# Editing a nanobody against the phosphatase PhoE

The target is the broad specificity phosphatase PhoE from Propionibacteriales: MTQMIHLVRHGRSAPDDARPAEEWPLHPDAGAGLTALRESGKLPVGARWFSSPEPKARATARALTGTSVGFVDGLREMTRPAQPWLGAQEWAALVRRCMSEPEVPAAPGWEAAAATADRVVGAVRRITDSCPDDDVVLVGHGTAWTLVVAALTRRPPDLQAWERLRMPDHCALRVDGEIAEIVSPWGAGEPVPDPS

The starting nanobody, numbered sequentially along its chain: QVQLQESGGGLVQAGGSLRVSCAASGRSISDFSSAWFRQAPGKEREFLAAMDRRGSEEYGDSVRGRFTISRDYAKNSVDLQLDGLRPEDTAVYYCAARIVRENDKNPFIEVYWGQGTQVTVSS

Predicted structure:
């Protein structure tokens, strides 16, 4: 018995340094990338859809499907209070550190990677258990999905894949029992349009 | 790119006041968030104050009520008024600019730092 799980990273967000990242909406120009994903043939017909409740994920799900979407709080990104005066390289170093020391929060107020994995993997398994005869599409976030893929494939988190994630991006997993196999890896489809 | 240059540091008696200034070039101060930090020898860099693009102010607990951040749009500078100075305020004071950008992978923050200006408070 196998089930297909499609992980979708949200489309391009609209950053606002006056607000926490979890409140950022989908960028007004995100539509081209979402249309490309919707028309790619990668998303299953007739699947059950679920999404993180964060605004950019909700808007991504609505752009990709006209069917009902279940919003699941457990699918939200790793909790990590803003480190507003760290640049991109320092931010990436914090993410790498949290994954290399998964029991230790990388900074004050951050979820430890193990805690994030427990929460998000638990949410994914509850979803798949609730509809075992359906393929599912789950809309969520880059760090959370990196931890989910690692847990379900029983491999270490893939930090290179994390660094190359697109907005939006798609990964398909085949689950047979408790172990999953990557059928379609991140970044395997059409390039996401460069917003610059 | 934005380039930042601090000025206005110096020696001041305890209880005194000083104004440090951060001149920005390459971008208008209305286009980025600004902050002041300080670092004493052997200590970590400490957040003092920030002002976002909308003029909202934030202060560190150790300086709240004593330091005031402001903008001078004519000089394209972000200033920090230091009042009620104490010997423990002795440090190099740094200006920072923050620009939130999108990249092709993730939203990210670019942070630019000035060279710093020394403030010394004598007892």
């Amino acid at each position: 018995m196998t089930q297909m799980i499609h992980l979708v990273r949200h489309g391009r967000s609209a950053p606002d340094d006056a607000r926490p990242a979890e409140e950022w909406p989908l960028h007004p120009d995100a539509g081209a990338g979402l249309t490309a994903l919707r028309e790619s043939g990668k998303l299953p017909v007739g699947a059950r859809w679920f999404s993180s409740p964060e605004p950019k994920a909700r808007a991504t799900a609505r752009a990709l499907t006209g069917t009902s979407v279940g919003f699941v709080d457990g699918l939200r990104e790793m909790t990590r209070p803003a480190q507003p005066w760290l640049g991109a390289q320092e931010w990436a170093a914090l993410v790498r550190r949290c994954m290399s020391e998964p029991e230790v929060p990388a900074a004050p107020g951050w979820e430890a990677a193990a805690a994030t994995a427990d929460r998000v993997v638990g949410a994914v398994r509850r979803i798949t258990d609730s509809c075992p005869d359906d393929d599912v599409v789950l809309v969520g976030h880059g760090t959370a999905w990196t931890l989910v893929v690692a847990a379900l494939t029983r491999r270490p988190p893939d930090l290179q894949a994390w660094e190359r994630l697109r907005m939006p991006d798609h990964c398909a997993l085949r689950v047979d029992g408790e172990i999953a196999e990557i059928v379609s890896p991140w970044g395997a489809g059409e390039p996401v349009p460069d917003p610059s | 790119q934005v380039q930042l240059q601090e000025s206005g540091g110096g020696l001041v008696q305890a209880g005194g006041s000083l104004r440090v200034s951060c001149a920005a070039s390459g971008r208008s101060i209305s286009d980025f968030s600004s902050a002041w930090f300080r670092q004493a020898p052997g200590k970590e860099r400490e957040f003092l104050a920030a002002m976002d693009r909308r003029g909202s102010e934030e202060y560190g607990d150790s300086v709240r009520g004593r330091f005031t951040i402001s903008r001078d749009y004519a000089k394209n500078s972000v200033d920090l008024q230091l009042d009620g100075l104490r010997p423990e305020d002795t440090a190099v004071y740094y200006c920072a600019a923050r620009i939130v950008r999108e990249n092709d992978k993730n939203p990210f923050i670019e942070v630019y730092w000035g060279q710093g200006t020394q403030v010394t408070v004598s007892s």

Every structure and outcome here comes from computer prediction rather than measurement.

## p.Ser33His + p.Arg54His

What do histidines do in CDR1 and CDR2? The binder's Ser33 hydrogen-bonds to target Asp17, and its Arg54 rests against target Ala18. The candidate is predicted to bind worse, so the starting design remains the baseline. Its placement on PhoE is uncertain, and neither edit can be singled out.

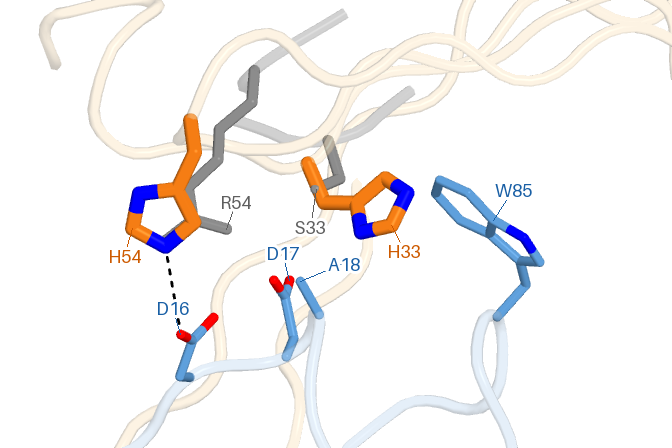
The p.Ser33His + p.Arg54His edits near target Asp17, Ala18 and Trp85, with old side chains gray, new ones orange and target residues blue. Here and below, any dashes link polar atoms that lie close in one sampled model; the text goes by what most predictions agree on, which may be fewer bonds.

## p.Ala96Leu

How does leucine compare with alanine at the base of CDR3? Ala96 lies against target Trp85. The edit is predicted to be severely damaging and is dropped. No reliable binding arrangement emerges; leucine probably crowds the space that the tryptophan ring occupies.

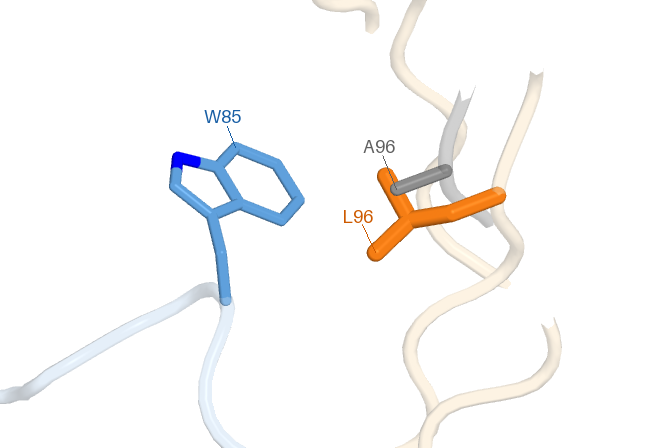
The p.Ala96Leu edit beside target Trp85.

## p.Arg98Tyr + p.Val111Leu

What follows from changing both flanks of CDR3? Arg98 hydrogen-bonds to the backbone of target Asp17 and touches Trp85, while Val111 meets target Trp85 and Leu86. This candidate is predicted to bind far worse and is set aside. Its position is unresolved, but losing arginine's charge and reach, or crowding Trp85, could be responsible.

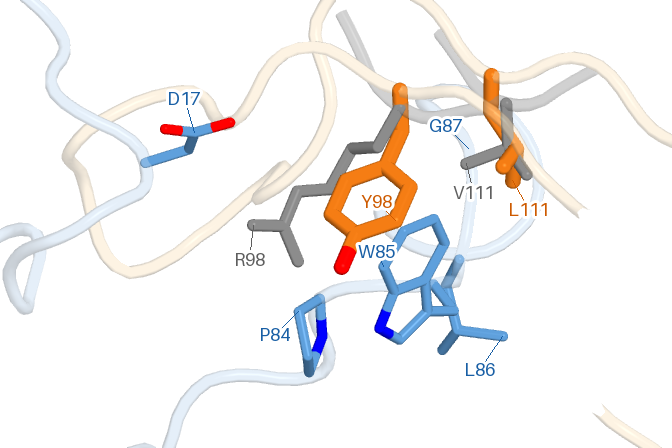
The p.Arg98Tyr + p.Val111Leu candidate laid onto the earlier design's pose, with target Asp17, Trp85 and Leu86.

## p.Val100Ile + p.Lys105His

How does the middle of CDR3 respond to isoleucine and histidine? Val100 sits against target Pro15, Asp17 and Trp24. Lys105 touches target Glu163, and its backbone hydrogen-bonds to target Arg9. The pair is predicted to be advantageous and becomes the baseline.

Ile100 keeps valine's partners. His105 retains the Arg9 bond, leans on target Arg164 and hydrogen-bonds to the backbone of Arg164 and Leu165. A compact, largely neutral ring may suit this arginine-rich stretch, though isoleucine could share the credit.

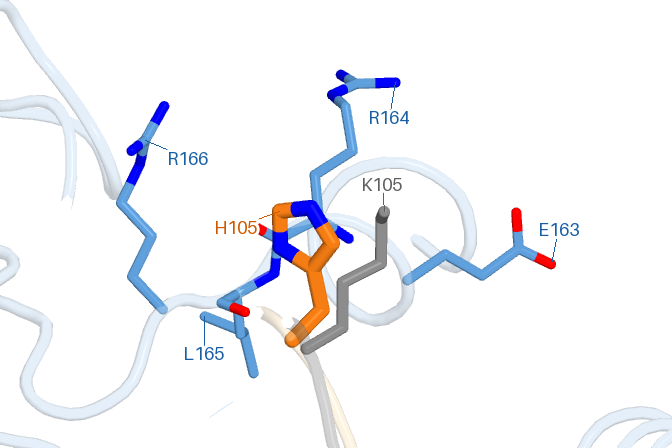
The p.Lys105His edit beside target Glu163, Arg164, Leu165 and Arg166.

## p.Ala35Ser + p.Asp104Leu

What if one site becomes more polar and another less so? Ala35 in CDR1 contacts target Trp85, while Asp104 in CDR3 only grazes target Leu165, Arg166, Met167 and Pro195. The result is predicted to bind much worse, and neither edit stays. With no dependable geometry, the cause is open: a hydroxyl may sit poorly against Trp85, or aspartate may help shape the loop.

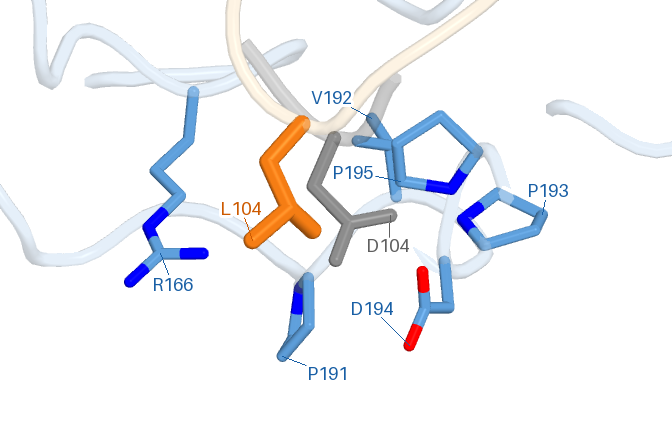
The p.Asp104Leu edit near target Arg166, Pro193 and Pro195.

## p.Ile100Arg + p.Asp104Trp

What do larger side chains do in CDR3? Ile100 touches target Pro15, Asp17 and Trp24, and Asp104 skims the target around Arg166. Together the edits are predicted to be very damaging, leaving the baseline unchanged. The complex is too uncertain to interpret. Arginine may fit badly between the proline and tryptophan rings, but this is also another loss involving Asp104.

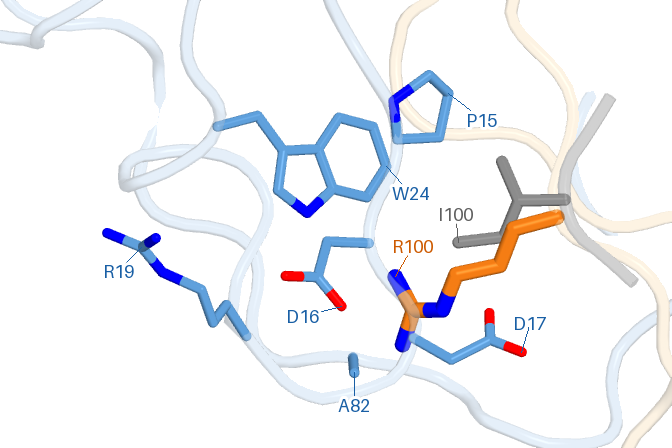
The p.Ile100Arg edit among target Pro15, Asp17 and Trp24.

## p.Asn106Arg

How does arginine fare in place of this CDR3 asparagine? Asn106 hydrogen-bonds to target Arg9. The candidate is predicted to bind better and takes over as the baseline.

Arg106 lies along target Trp162 and Glu163 and hydrogen-bonds to their backbone. That anchoring apparently outweighs having a like charge close to Arg9. Elsewhere, binder Pro107 takes up contact with target Pro15 as Glu102 loses it, and binder Arg53 gives up a salt bridge to target Asp16.

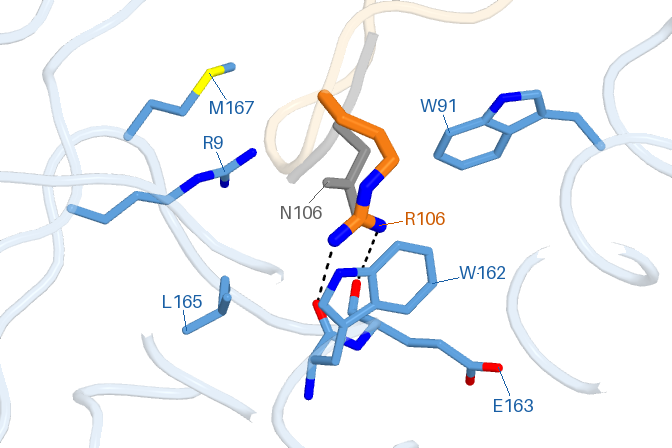
The p.Asn106Arg edit with target Arg9, Trp162 and Glu163.

## p.Ser33Lys + p.Ala97Gly

What comes of lengthening a CDR1 side chain and removing one in CDR3? Ser33 hydrogen-bonds to target Asp17, and Ala97 just brushes target Trp85. Predicted binding is about the same, so the baseline holds. Lys33 rests against Asp17 and Trp85, perhaps offsetting the lost hydrogen bond, while Gly97 stays marginal.

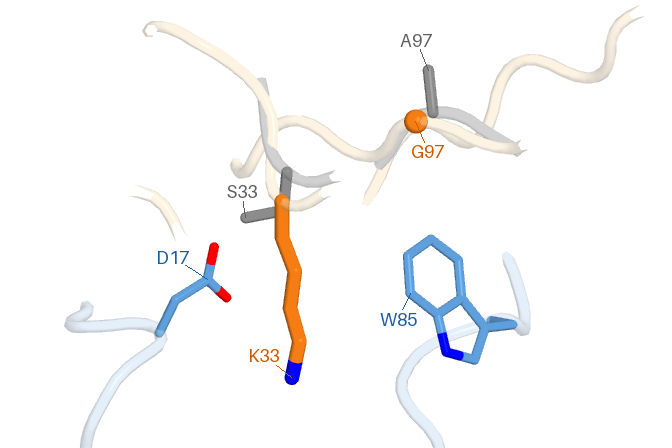
The p.Ser33Lys + p.Ala97Gly edits near target Asp17 and Trp85.

## p.Ala97Met + p.Arg98Tyr

How do methionine and tyrosine behave side by side? Ala97 has little contact with target Trp85. Arg98 now forms a salt bridge with target Asp17, hydrogen-bonds to the Pro84 backbone and lies against Pro84 and Trp85. The candidate is predicted to bind far worse and is discarded. It has no clear placement. Tyrosine cannot supply the salt bridge, a plausible cause, though methionine's bulk may contribute.

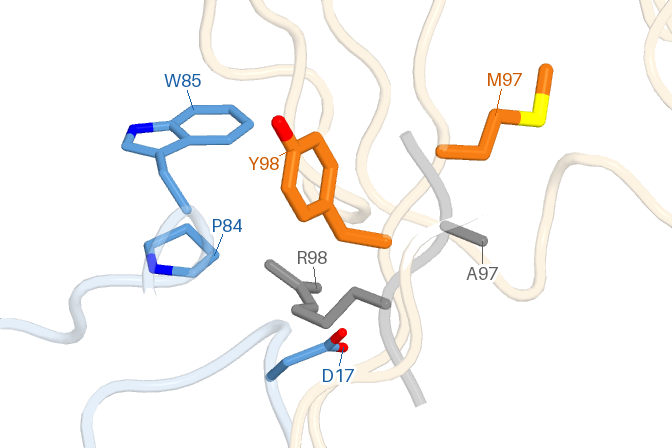
The p.Ala97Met + p.Arg98Tyr edits near target Asp17, Pro84 and Trp85.

## p.Arg98Leu + p.Arg106Ser

What happens when these CDR3 arginines become neutral? Arg98 links target Asp17 with Pro84 and Trp85, while Arg106 holds target Trp162 and Glu163. The combination is predicted to be highly damaging and goes no further. The docking becomes unreliable, probably because neither replacement reproduces arginine's long-reaching polar contacts. Every candidate lacking Arg98 has fared badly, although each carried another edit.

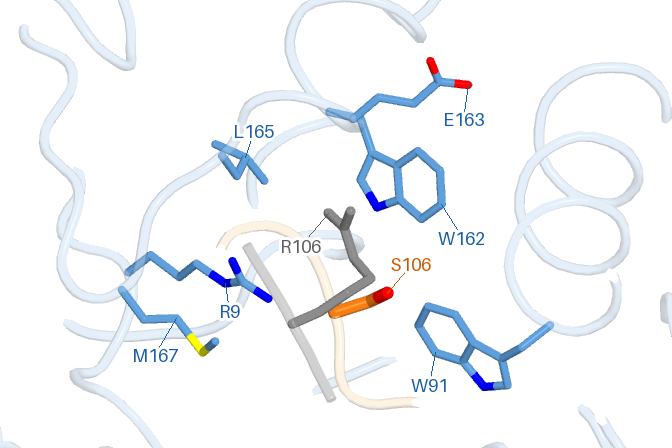
The p.Arg106Ser edit with target Arg9, Trp162 and Glu163.

## p.Ser33His + p.Ile109Asn

How does histidine at 33 do alongside a polar edit in CDR3? Ser33 hydrogen-bonds to target Asp17, and Ile109 makes a backbone-to-backbone hydrogen bond with target Ala88. This candidate is predicted to bind better, and both edits enter the baseline.

His33 settles against target Trp85. Asn109 keeps the Ala88 bond, touches target Pro84 and hydrogen-bonds to its backbone, as binder Arg98 stops doing so. Either the ring contact or the new amide could explain the gain. His33 also appeared in the first, worse candidate, so its effect may depend on its surroundings.

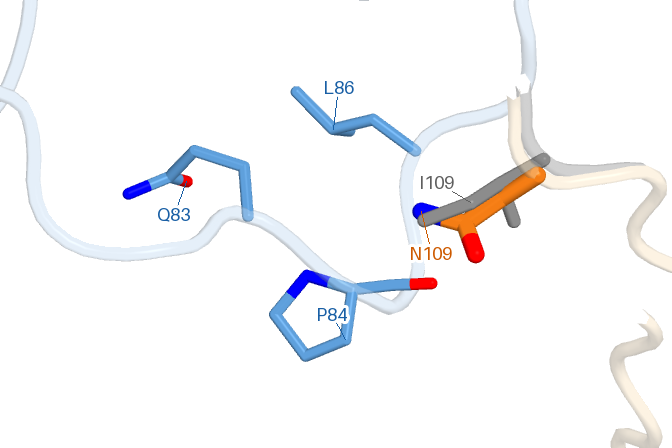
The p.Ile109Asn edit beside target Gln83, Pro84 and Leu86.

## p.Arg53Thr

How much does this CDR2 charge matter? Arg53 forms a salt bridge with target Asp17. Threonine is predicted to be tolerated, with no real gain, and is not kept. Thr53 has no lasting target contact, while binder Arg98 regains its bond to the Pro84 backbone. The bridge may be dispensable because Arg98 also pairs with Asp17.

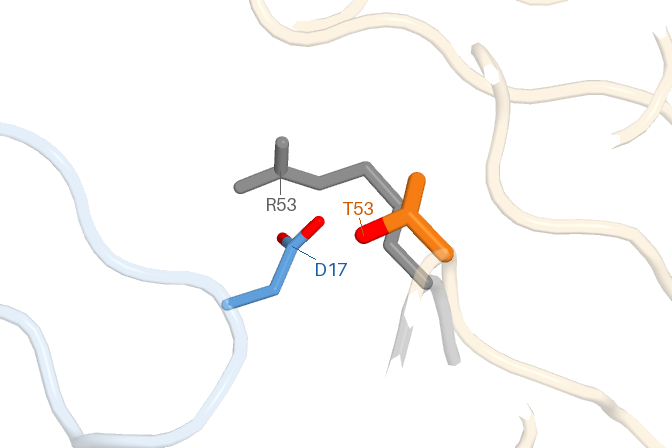
The p.Arg53Thr edit near target Asp17.

## p.Arg54His

What does this CDR2 edit do alone? Arg54 now only grazes target Ala18. The edit is predicted to be neutral, and the baseline stands. His54 makes no consistent contact, suggesting a peripheral position. The first candidate's decline, with both histidines on an earlier design, remains unexplained.

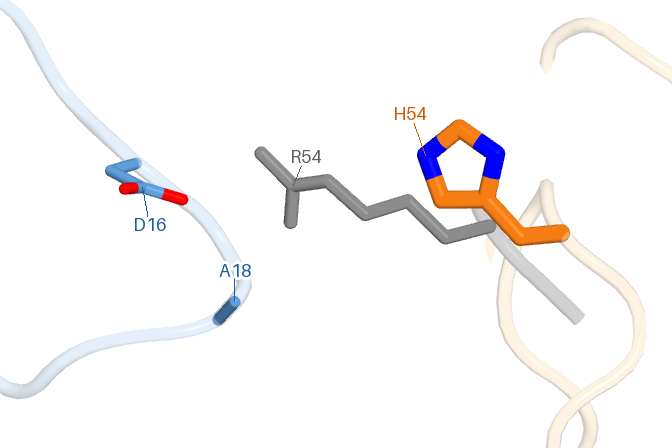
The p.Arg54His edit near target Asp16 and Ala18.

## p.Val111Ile

What difference does an extra carbon make late in CDR3? Val111 contacts target Trp85. Isoleucine is predicted to be tolerated without improving matters, so valine stays.

Ile111 also reaches target Leu86. Binder Arg98, Ile100 and Asn109 gain contacts with target Pro84, Trp24 and Gln83, respectively, but Pro107 leaves target Pro15 and Asn109 loses its Ala88 bond. These shifts seem to cancel.

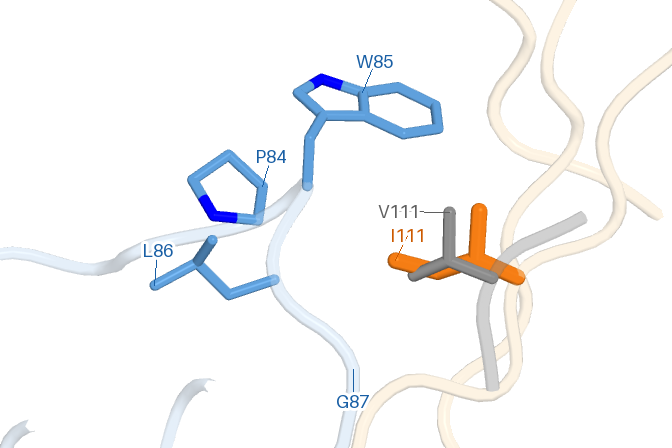
The p.Val111Ile edit beside target Trp85 and Leu86.

## p.Arg53Leu + p.Glu102Pro

What is the effect of exchanging charged residues for nonpolar ones? Arg53 forms a salt bridge with target Asp17, as CDR3's Glu102 does with target Arg12. The candidate is predicted to bind much worse and is not adopted.

Leu53 has no stable partner, and Pro102 only skims target Arg12 and Pro15. Binder Asp104 gains a backbone bond to target Met167, while Arg106 loses its packing against target Glu163. Since threonine was tolerated at 53, proline is the likelier cause, removing a charge pair and constraining the loop.

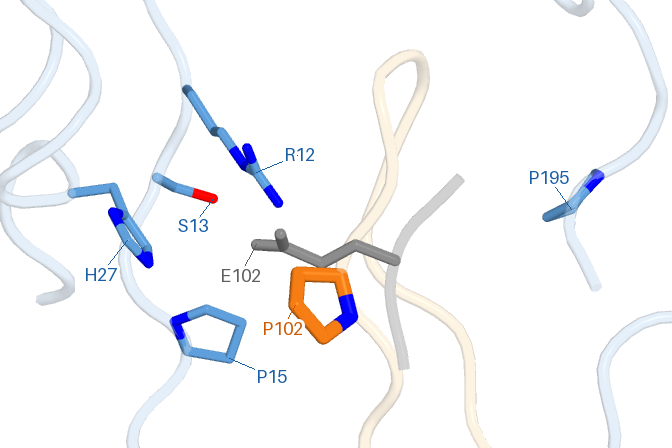
The p.Glu102Pro edit near target Arg12, Ser13 and Pro15.

## p.Asp52Asn

Does neutralizing this CDR2 aspartate change anything? Asp52 has no persistent target contact. The candidate is predicted to bind about as well as the baseline, which is retained. Asn52 likewise stays clear, probably explaining the small effect, although binder Glu102 picks up contact with target Met167.

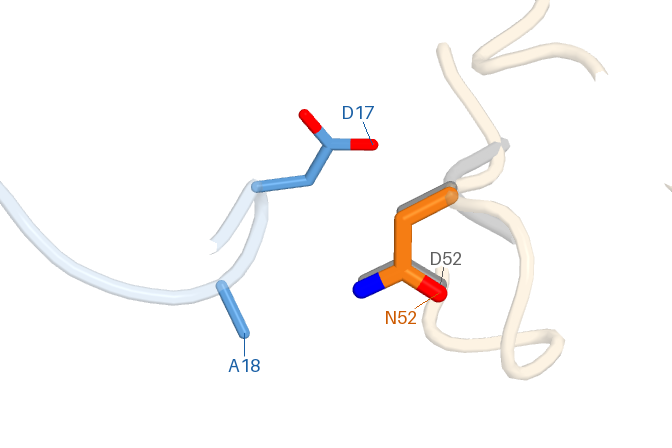
The p.Asp52Asn edit near target Asp17 and Ala18.

## What PhoE wants from a binder

The best design carries p.Ser33His + p.Val100Ile + p.Lys105His + p.Asn106Arg + p.Ile109Asn. It is predicted to bind far better than the starting nanobody, with a confidently modelled interface.

Its sequence is: QVQLQESGGGLVQAGGSLRVSCAASGRSISDFHSAWFRQAPGKEREFLAAMDRRGSEEYGDSVRGRFTISRDYAKNSVDLQLDGLRPEDTAVYYCAARIIRENDHRPFNEVYWGQGTQVTVSS

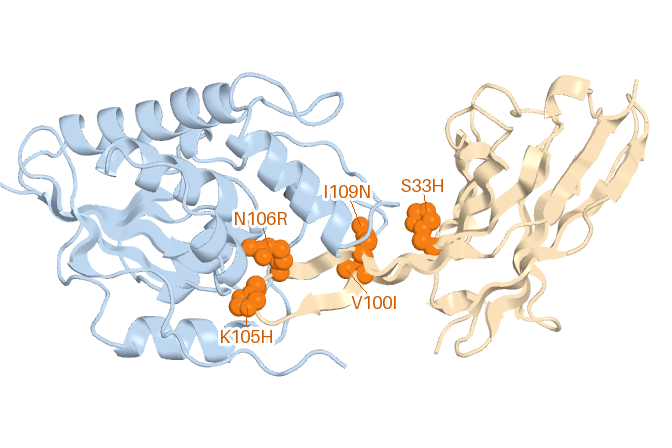
The final complex, with the target pale blue, the binder pale orange and side chains that differ from the start as orange spheres.

The predictions favor a close fit around target Trp85, supplied by the binder's His33, Ala35, framework Phe37, Ala96, Arg98 and Val111. Position 96 appears to need a small side chain, while 111 accepts valine or isoleucine. Nearby, binder Phe108 and Asn109 hold target Ala88, with Asn109 also reaching Pro84.

Across the rest of CDR3, they favor arginine at 98 for target Asp17, a branched hydrophobic residue at 100 for target Pro15, and glutamate at 102 for target Arg12. His105 and Arg106 offer hydrogen bonds to the target backbone from Trp162 to Leu165, and binder Pro107 meets target Pro15 and Met167. Only Arg106 shows a predicted gain in isolation. The edits tried singly at CDR2 positions 52 to 54 matter little.

The clearest thing to avoid is leucine's bulk at 96. On the less direct evidence of paired edits, the predictions also discourage replacing Arg98, putting proline at 102 or introducing large hydrophobic residues at 104.